# Editing an antibody Fv against a DUF6894 domain protein

## Sequences and site

The target is a DUF6894 domain-containing protein from Hyphomicrobiales: MPRFYFNLVTGSGVVVDPEGTELATLDEARSEAIFDARTLMSEAVLRGRDISDQQIHICDDAGTLLAIVGFGDAIRRCE

The starting binder is an antibody Fv: VH: QVQLVQSGAEVKKPGASVKVSCKAFGYTFTDSYIHWVRQAPGQGLEWVGWIDPEDGDTRYAQKFQGRVTMTRDTSISTAYMELSRLRSDDTAVYYCARMNILRGRALGSWGQGTMVTVSS VL: DIQMTQSPSSVSASVGDRVTIACQASQYIDAYLNWYQQRPGKAPQLLIYAARFLQSGVPSRFSGSGSGTDFTLTINSLQPEDFATYYCQQYSSDSWTFGGGTKLEIK

The two are predicted to dock like this:
Amino acid sequence: MPRFYFNLVTGSGVVVDPEGTELATLDEARSEAIFDARTLMSEAVLRGRDISDQQIHICDDAGTLLAIVGFGDAIRRCE
Amino acid sequence: QVQLVQSGAEVKKPGASVKVSCKAFGYTFTDSYIHWVRQAPGQGLEWVGWIDPEDGDTRYAQKFQGRVTMTRDTSISTAYMELSRLRSDDTAVYYCARMNILRGRALGSWGQGTMVTVSS
Amino acid sequence: DIQMTQSPSSVSASVGDRVTIACQASQYIDAYLNWYQQRPGKAPQLLIYAARFLQSGVPSRFSGSGSGTDFTLTINSLQPEDFATYYCQQYSSDSWTFGGGTKLEIK
């Protein structure tokens, strides 16, 4: 079963995922990353901070970049 | 591989203090909160609080406010929990655990636990 | 604080059985819920995060579901290693709480 690594990319650097997680597909990994982004943005909003410029980079065991989930893309803006 | 190694068992008298250590391996210590969770014999899990090793910020469960102090030493990747004015009902296993940065902000890695016994 | 109520408090079952454990929050917590397994004499281990995602290394016979206030953990085809105590835990607020636990015993 593939292992995906979820690295958090911020304005100040990269928080590396040291363990990864086994998921059946990249689509499942994207769904998890979207939920994570929404969770972190919710916490940040409560502290008066906008972190929608952050990203989650989904990588394989070799460090190959498979997908990017932008925090701003994880939510729908109302207009 | 992420690993948390805690200090050994403690026996204390009522009114004393105890300080439990939790040394982290296999990741960048300052990237993740360390939580403390205790479990009295035969009982469930009880959240004590967390520390952010990056800046030393803490949050404690209301029950422990004023009696618990969480600190860390980033030079040795070690978190500490000190509980003062011990009572017999503080007898429990005290766990440290690493909070996932992502993946549900869950406690993904746990220490082996430290038994603290408070008896007169 | 958000109270987490688990039911049943204990359940007896046989290897191969299907077991469902419930967890109810005292207020809306969306999907901000984790499940932990604790075998006797061991530290707890993360089983399911965000109500439904399996932690790495957790067998597919475990599943989680629910959102809002009502959550379930289901174990299909129990194995001998599954006899343990299960805890839910909410992280919707900045004051974390665990459920009281459900002890799963061999019949």

Binder residues are marked HC (heavy chain) or LC (light chain), and unmarked residues belong to the target. Numbering is sequential along each chain and follows no antibody scheme. All structures and binding outcomes here are computed predictions, not measurements.

The site is largely acidic. A target loop carries Asp17 and Glu19, a helix presents Glu32, Asp36 and Glu43 among Phe35, Thr39 and Leu40, and strands contribute Phe6 and Val15. In the starting model, CDR-H3 reaches all these elements, while the LC lies mainly along the helix. Each candidate is built on and compared with the template, the best design so far.

## CDR-H3 at the acidic loop

Binding after HC Leu102→Val/HC Arg103→Gly/LC Ala31→Ser is predicted to be greatly reduced. In the template, HC Leu102 nestles against Phe6, Asp36, Leu40 and Ile56, HC Arg103 forms salt bridges with Asp17 and Glu19, and LC Ala31 touches Phe35. The candidate cannot be placed reliably on the target. Lost charge pairing and a shorter hydrophobic side chain are both plausible causes.

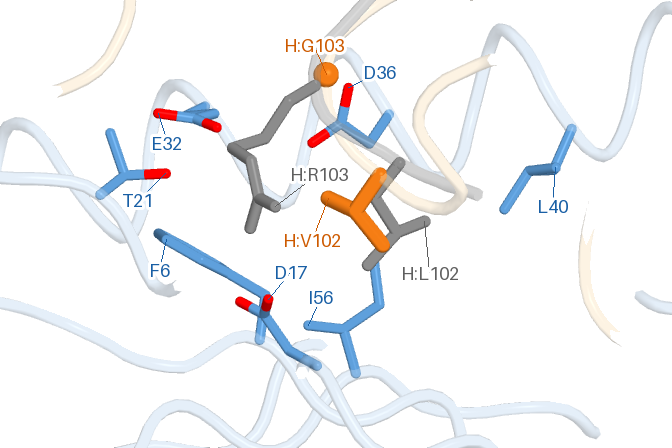
HC Leu102→Val/HC Arg103→Gly near Phe6, Asp17, Asp36 and Leu40, with old side chains gray, new ones orange and target residues blue. These views use one predicted model apiece and draw its polar contacts as dashes; the description keeps to bonds found in a majority of the models.

The HC Arg103→Asn candidate shows far poorer predicted binding. Besides its salt bridges, the arginine lies against Thr21 and hydrogen-bonds to Asp36 through its backbone. No dependable complex emerges with asparagine, which is neutral and probably too short to engage the acidic loop in the same way.

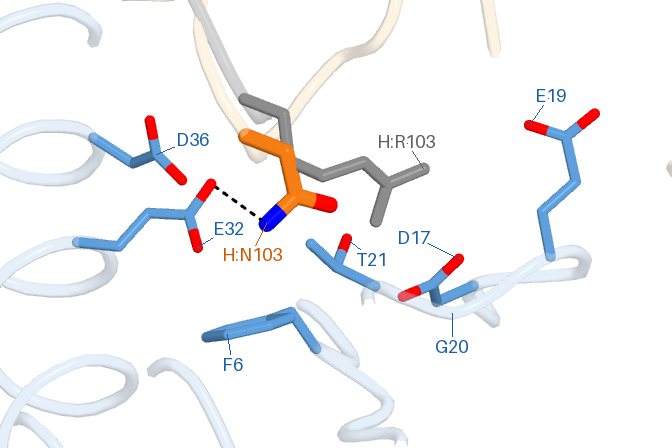
HC Arg103→Asn beside Asp17, Glu19, Thr21 and Asp36.

HC Arg103→Gly/LC Ala31→Ser/LC Tyr32→Leu leaves the Fv a weaker binder in the prediction. The edits remove both the arginine's charge and the aromatic ring that LC Tyr32 lays against Phe35 and Thr39. The candidate's position is uncertain, so its contacts cannot show which loss matters more.

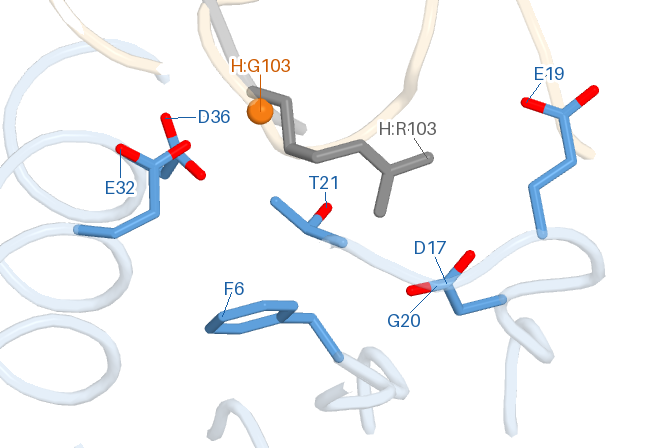
The HC Arg103→Gly edit of this candidate, with Asp17, Glu19, Thr21 and Asp36.

Applied alone to the template, HC Arg103→Gly disfavors predicted binding. Again there is no trustworthy pose, consistent with a need for the arginine's salt bridges, although nothing in the contacts explains why glycine costs less than asparagine. The steeper fall of the first candidate suggests that HC Leu102→Val adds a penalty of its own, but that edit is not isolated.

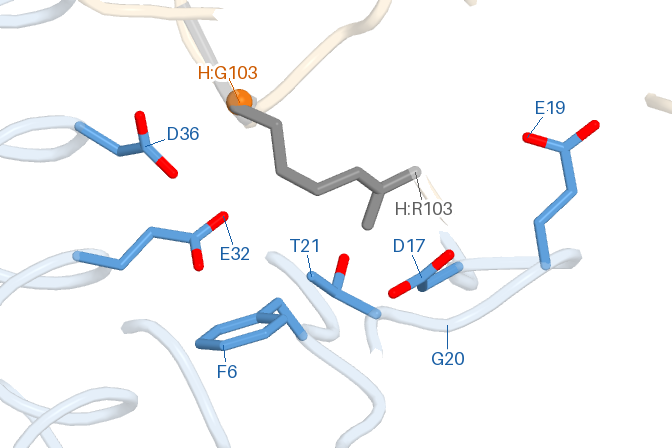
HC Arg103→Gly near Asp17, Glu19, Gly20 and Thr21.

Binding after HC Ile101→Glu/HC Leu102→Thr/HC Arg103→Pro is expected to fall sharply. HC Ile101 originally rests on Val15, and the candidate has no well-defined placement for comparison. Glutamate brings negative charge to an acidic site, threonine offers less hydrophobic surface, and proline removes both a positive charge and a backbone hydrogen-bond donor. Any of these may contribute. The starting design remains the template.

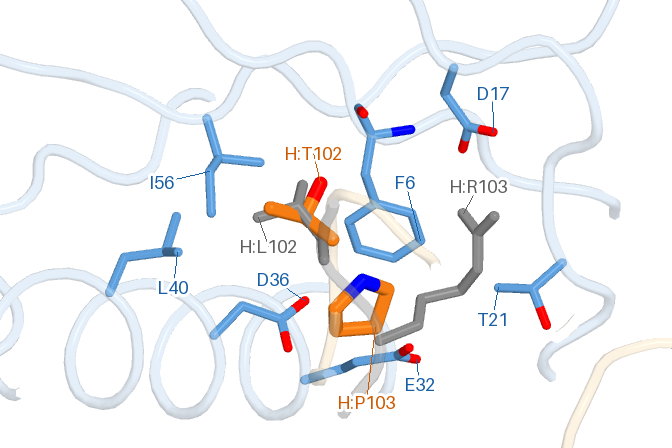
HC Leu102→Thr/HC Arg103→Pro laid onto the earlier design's pose, near Phe6, Asp17, Asp36 and Leu40.

## The Phe6 pocket and the LC contact surface

The HC Leu102→His/LC Phe53→Met/LC Ser93→Tyr candidate shows better predicted binding. HC His102 keeps contact with Phe6 and Asp36 and exchanges Leu40 and Ile56 for Asp17. A polar ring may suit this pocket, where an aromatic side chain meets carboxylates. LC Met53 only grazes Leu23 and Glu32, whereas the phenylalanine lay against Glu32. In CDR-L3, LC Tyr93 reaches Leu46 on the helix, where serine made no lasting contact. The gain cannot be assigned to any one edit, and all three pass into the new template.

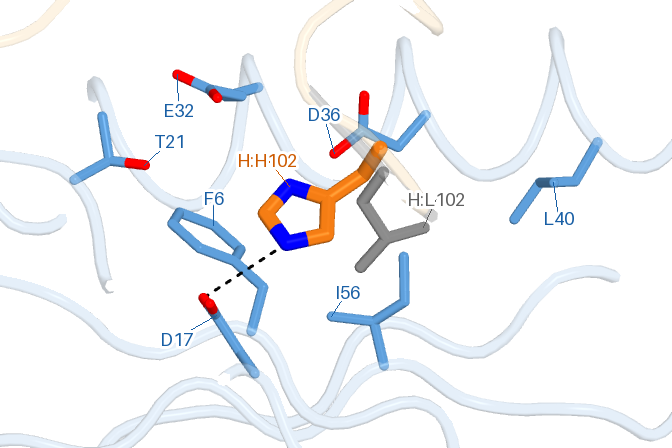
HC Leu102→His among Phe6, Asp17, Asp36, Leu40 and Ile56.

HC His102→Tyr leaves the Fv about as good a binder in the model. Tyrosine retains the contacts with Phe6, Asp17 and Asp36 and hydrogen-bonds to Asp17. Elsewhere, LC Tyr91 gains contact with Thr39, while HC Arg105 loses its packing against Glu43. The pocket appears to accept either polar ring, and the template keeps histidine.

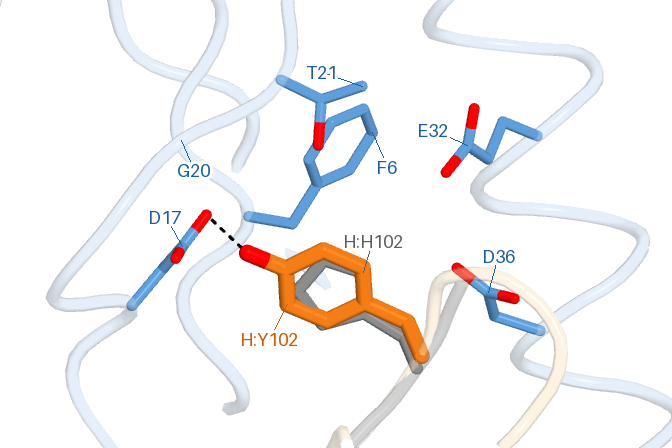
HC His102→Tyr with Phe6, Asp17 and Asp36.

Applied to the template, LC Ala31→Asp is predicted to be roughly binding-neutral. This CDR-L1 position touches Phe35 before and after the edit. The added negative charge seems tolerable here, perhaps because its partner is uncharged, but the edit is not carried forward.

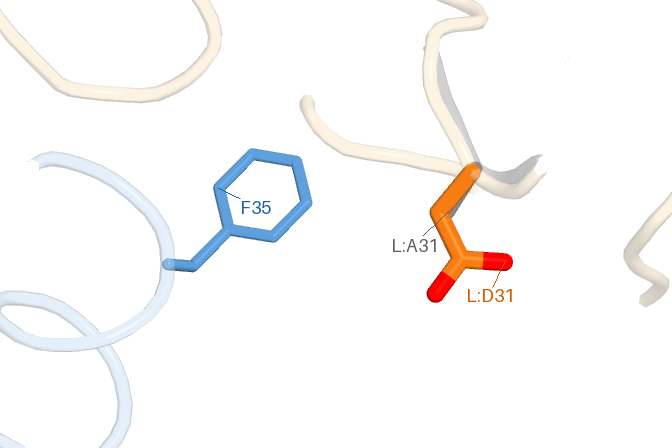
LC Ala31→Asp next to Phe35.

Binding after HC His102→Lys is predicted to be reduced. Lysine still meets Phe6 and Asp36, extends toward Asn7 and Leu8, and hydrogen-bonds to the Phe6 backbone. However, it gives up the contact with Asp17, and neighboring HC Arg103 loses its salt bridge to that residue. A flexible cation may fill the pocket less well than a ring, or may unsettle the adjacent arginine. Histidine stays.

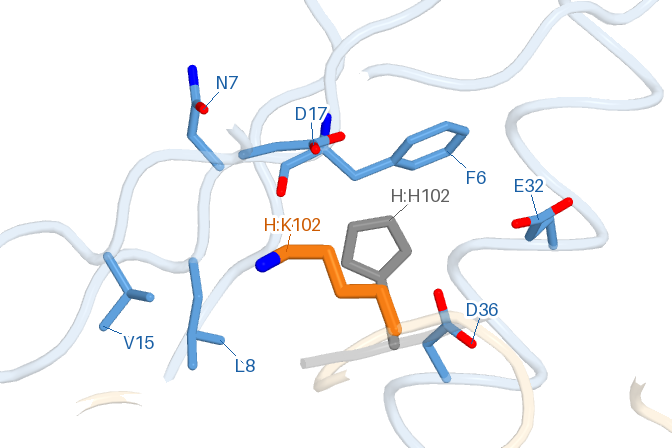
HC His102→Lys near Phe6, Asn7, Leu8, Asp17 and Asp36.

The LC Ala31→Ser candidate shows essentially unchanged computed binding. Serine sits against Phe35 as alanine does, and the template keeps alanine. This tolerance suggests that the same edit contributes little to the losses of the earlier candidates that contain it, although their template differs.

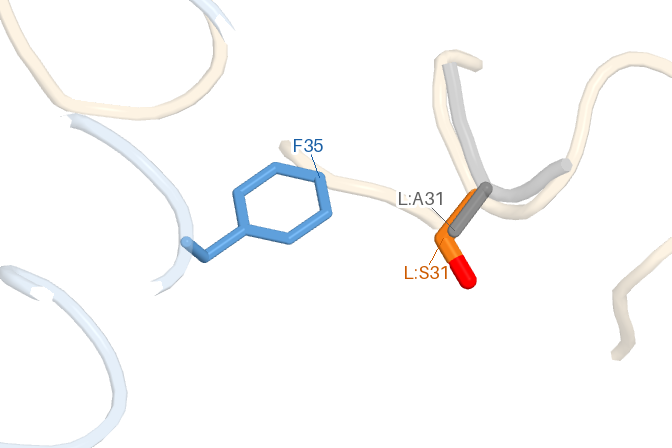
LC Ala31→Ser next to Phe35.

HC His102→Arg/LC Tyr32→Ala/LC Ala50→Met yields a weaker predicted binder. HC Arg102 stays against Phe6 and Asp36 and forms a salt bridge with Asp17, and LC Met50 in CDR-L2 adds Glu32 to its contact with Phe35. LC Ala32, however, loses Thr39 and only brushes Phe35. Losing the tyrosine ring may outweigh the new contacts, or arginine may fit the pocket poorly, as lysine seems to. These explanations cannot be separated, and none of the edits is kept.

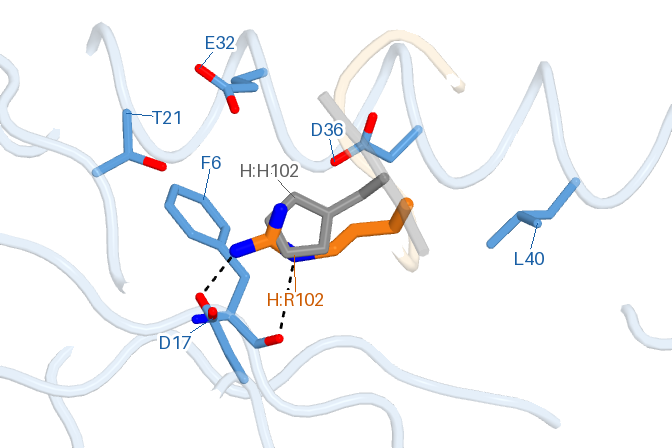
HC His102→Arg with Phe6, Asp17 and Asp36.

Introduced into the template, LC Ser56→Thr is about neutral for modelled binding. This CDR-L2 serine hydrogen-bonds to the Glu22 backbone in the current template, whereas threonine makes only glancing contact with Arg3, Gly20, Thr21 and Glu22. The hydrogen bond therefore seems to contribute little. Serine is retained.

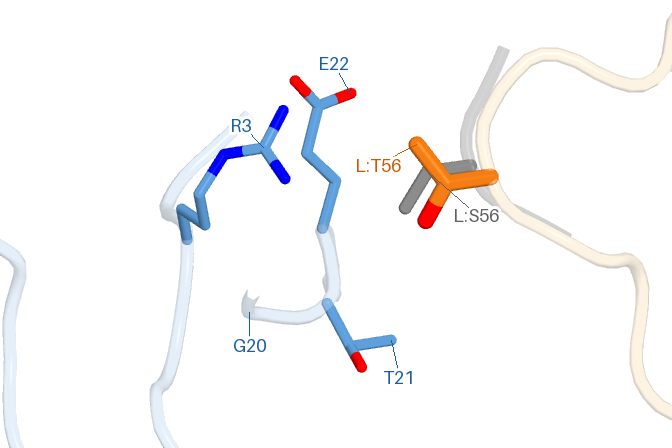
LC Ser56→Thr near Arg3, Gly20, Thr21 and Glu22.

## CDR-L3 and CDR-H3 beside the contact surface

Binding after LC Trp96→Ser is predicted to improve. Neither residue at this CDR-L3 position holds a steady contact with the target, but hydrogen bonds appear elsewhere: HC His102 to Glu32, LC Tyr32 to Thr39, and LC Tyr91 to Glu43. The effect is probably indirect, with removal of the bulky indole letting nearby loops settle against the helix. This candidate becomes the template.

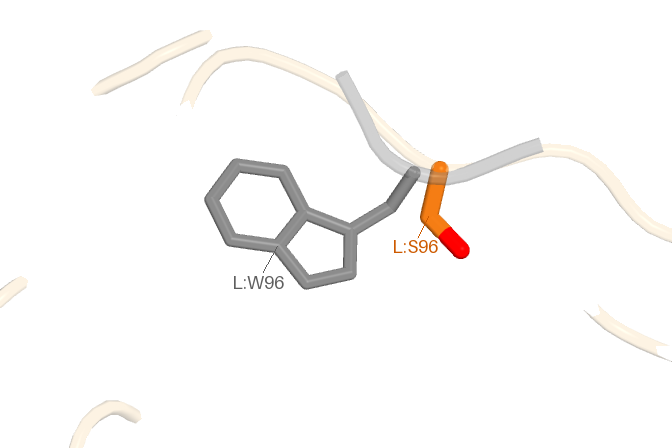
LC Trp96→Ser, with no target residue close enough to be drawn.

The HC Asn100→Gly candidate shows better computed binding. The asparagine in CDR-H3 only skims Glu19, and glycine has no persistent target contact. Next to it, HC Ile101 gains hydrophobic packing against Leu8 and Leu40, while HC His102 loses hydrogen bonds to Asp17 and Glu32. Glycine permits a wider range of backbone angles and may let the isoleucine seat more deeply, which could outweigh the lost bonds. The edit joins the template.

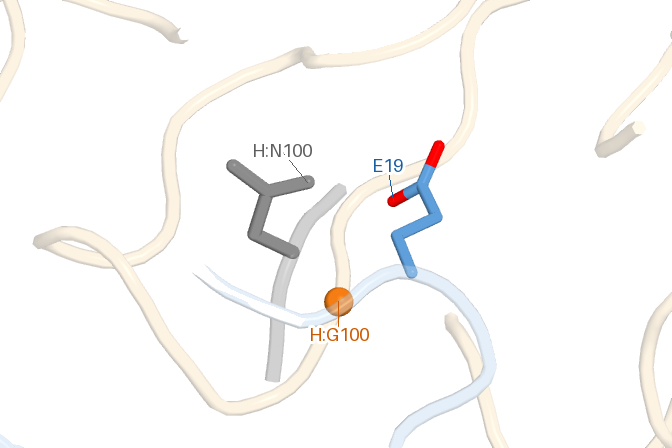
HC Asn100→Gly near Glu19.

LC Asp94→Trp leaves the Fv a comparable binder in the prediction. The aspartate has no stable partner on the target, while tryptophan leans on Leu46. The new contact brings no clear benefit, possibly because LC Tyr93 already covers part of that leucine. The edit is not adopted.

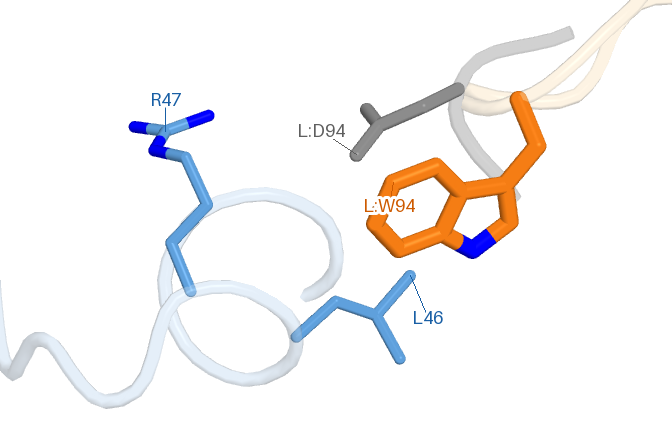
LC Asp94→Trp beside Leu46 and Arg47.

## The complete interface

The best design overall carries HC Asn100→Gly/HC Leu102→His/LC Phe53→Met/LC Ser93→Tyr/LC Trp96→Ser. It is predicted to bind far better than the starting Fv, and its interface is modelled with confidence.

Its sequence is: VH: QVQLVQSGAEVKKPGASVKVSCKAFGYTFTDSYIHWVRQAPGQGLEWVGWIDPEDGDTRYAQKFQGRVTMTRDTSISTAYMELSRLRSDDTAVYYCARMGIHRGRALGSWGQGTMVTVSS VL: DIQMTQSPSSVSASVGDRVTIACQASQYIDAYLNWYQQRPGKAPQLLIYAARMLQSGVPSRFSGSGSGTDFTLTINSLQPEDFATYYCQQYSYDSSTFGGGTKLEIK

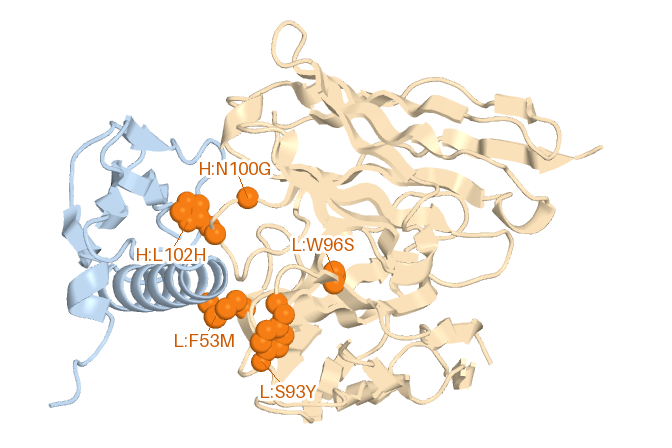
The whole final complex, with the target pale blue, the binder pale orange and side chains that differ from the start as orange spheres.

The predictions favor an interface centered on CDR-H3. Arginine is preferred at HC 103, where it ends up pairing with Glu19 and hydrogen-bonding to Gly20, Thr21 and, through its own backbone, Asp36. HC 102 suits a polar ring, histidine or tyrosine, between Phe6, Asp17 and Asp36. Hydrophobic HC Ile101 covers Leu8, Val15 and Leu40 when glycine precedes it. HC Arg98 and HC Arg105 add salt bridges to Glu19 and Glu43, respectively, although no edit tests them.

Along the helix, the favored design places LC Tyr32 against Phe35 and Thr39 and LC Tyr93 against Leu46, though neither contribution is isolated. LC 31, 56 and 94 tolerate the substitutions tried without clear gain. Smaller residues are favored at HC 100 and LC 96, where they appear to help other side chains fit the target.

The predictions argue against replacing HC Arg103 and, less certainly, against removing the ring of LC Tyr32. They also disfavor lysine, and possibly arginine, at HC 102: even on this acidic target, positive charge appears to help only where the side chain fits.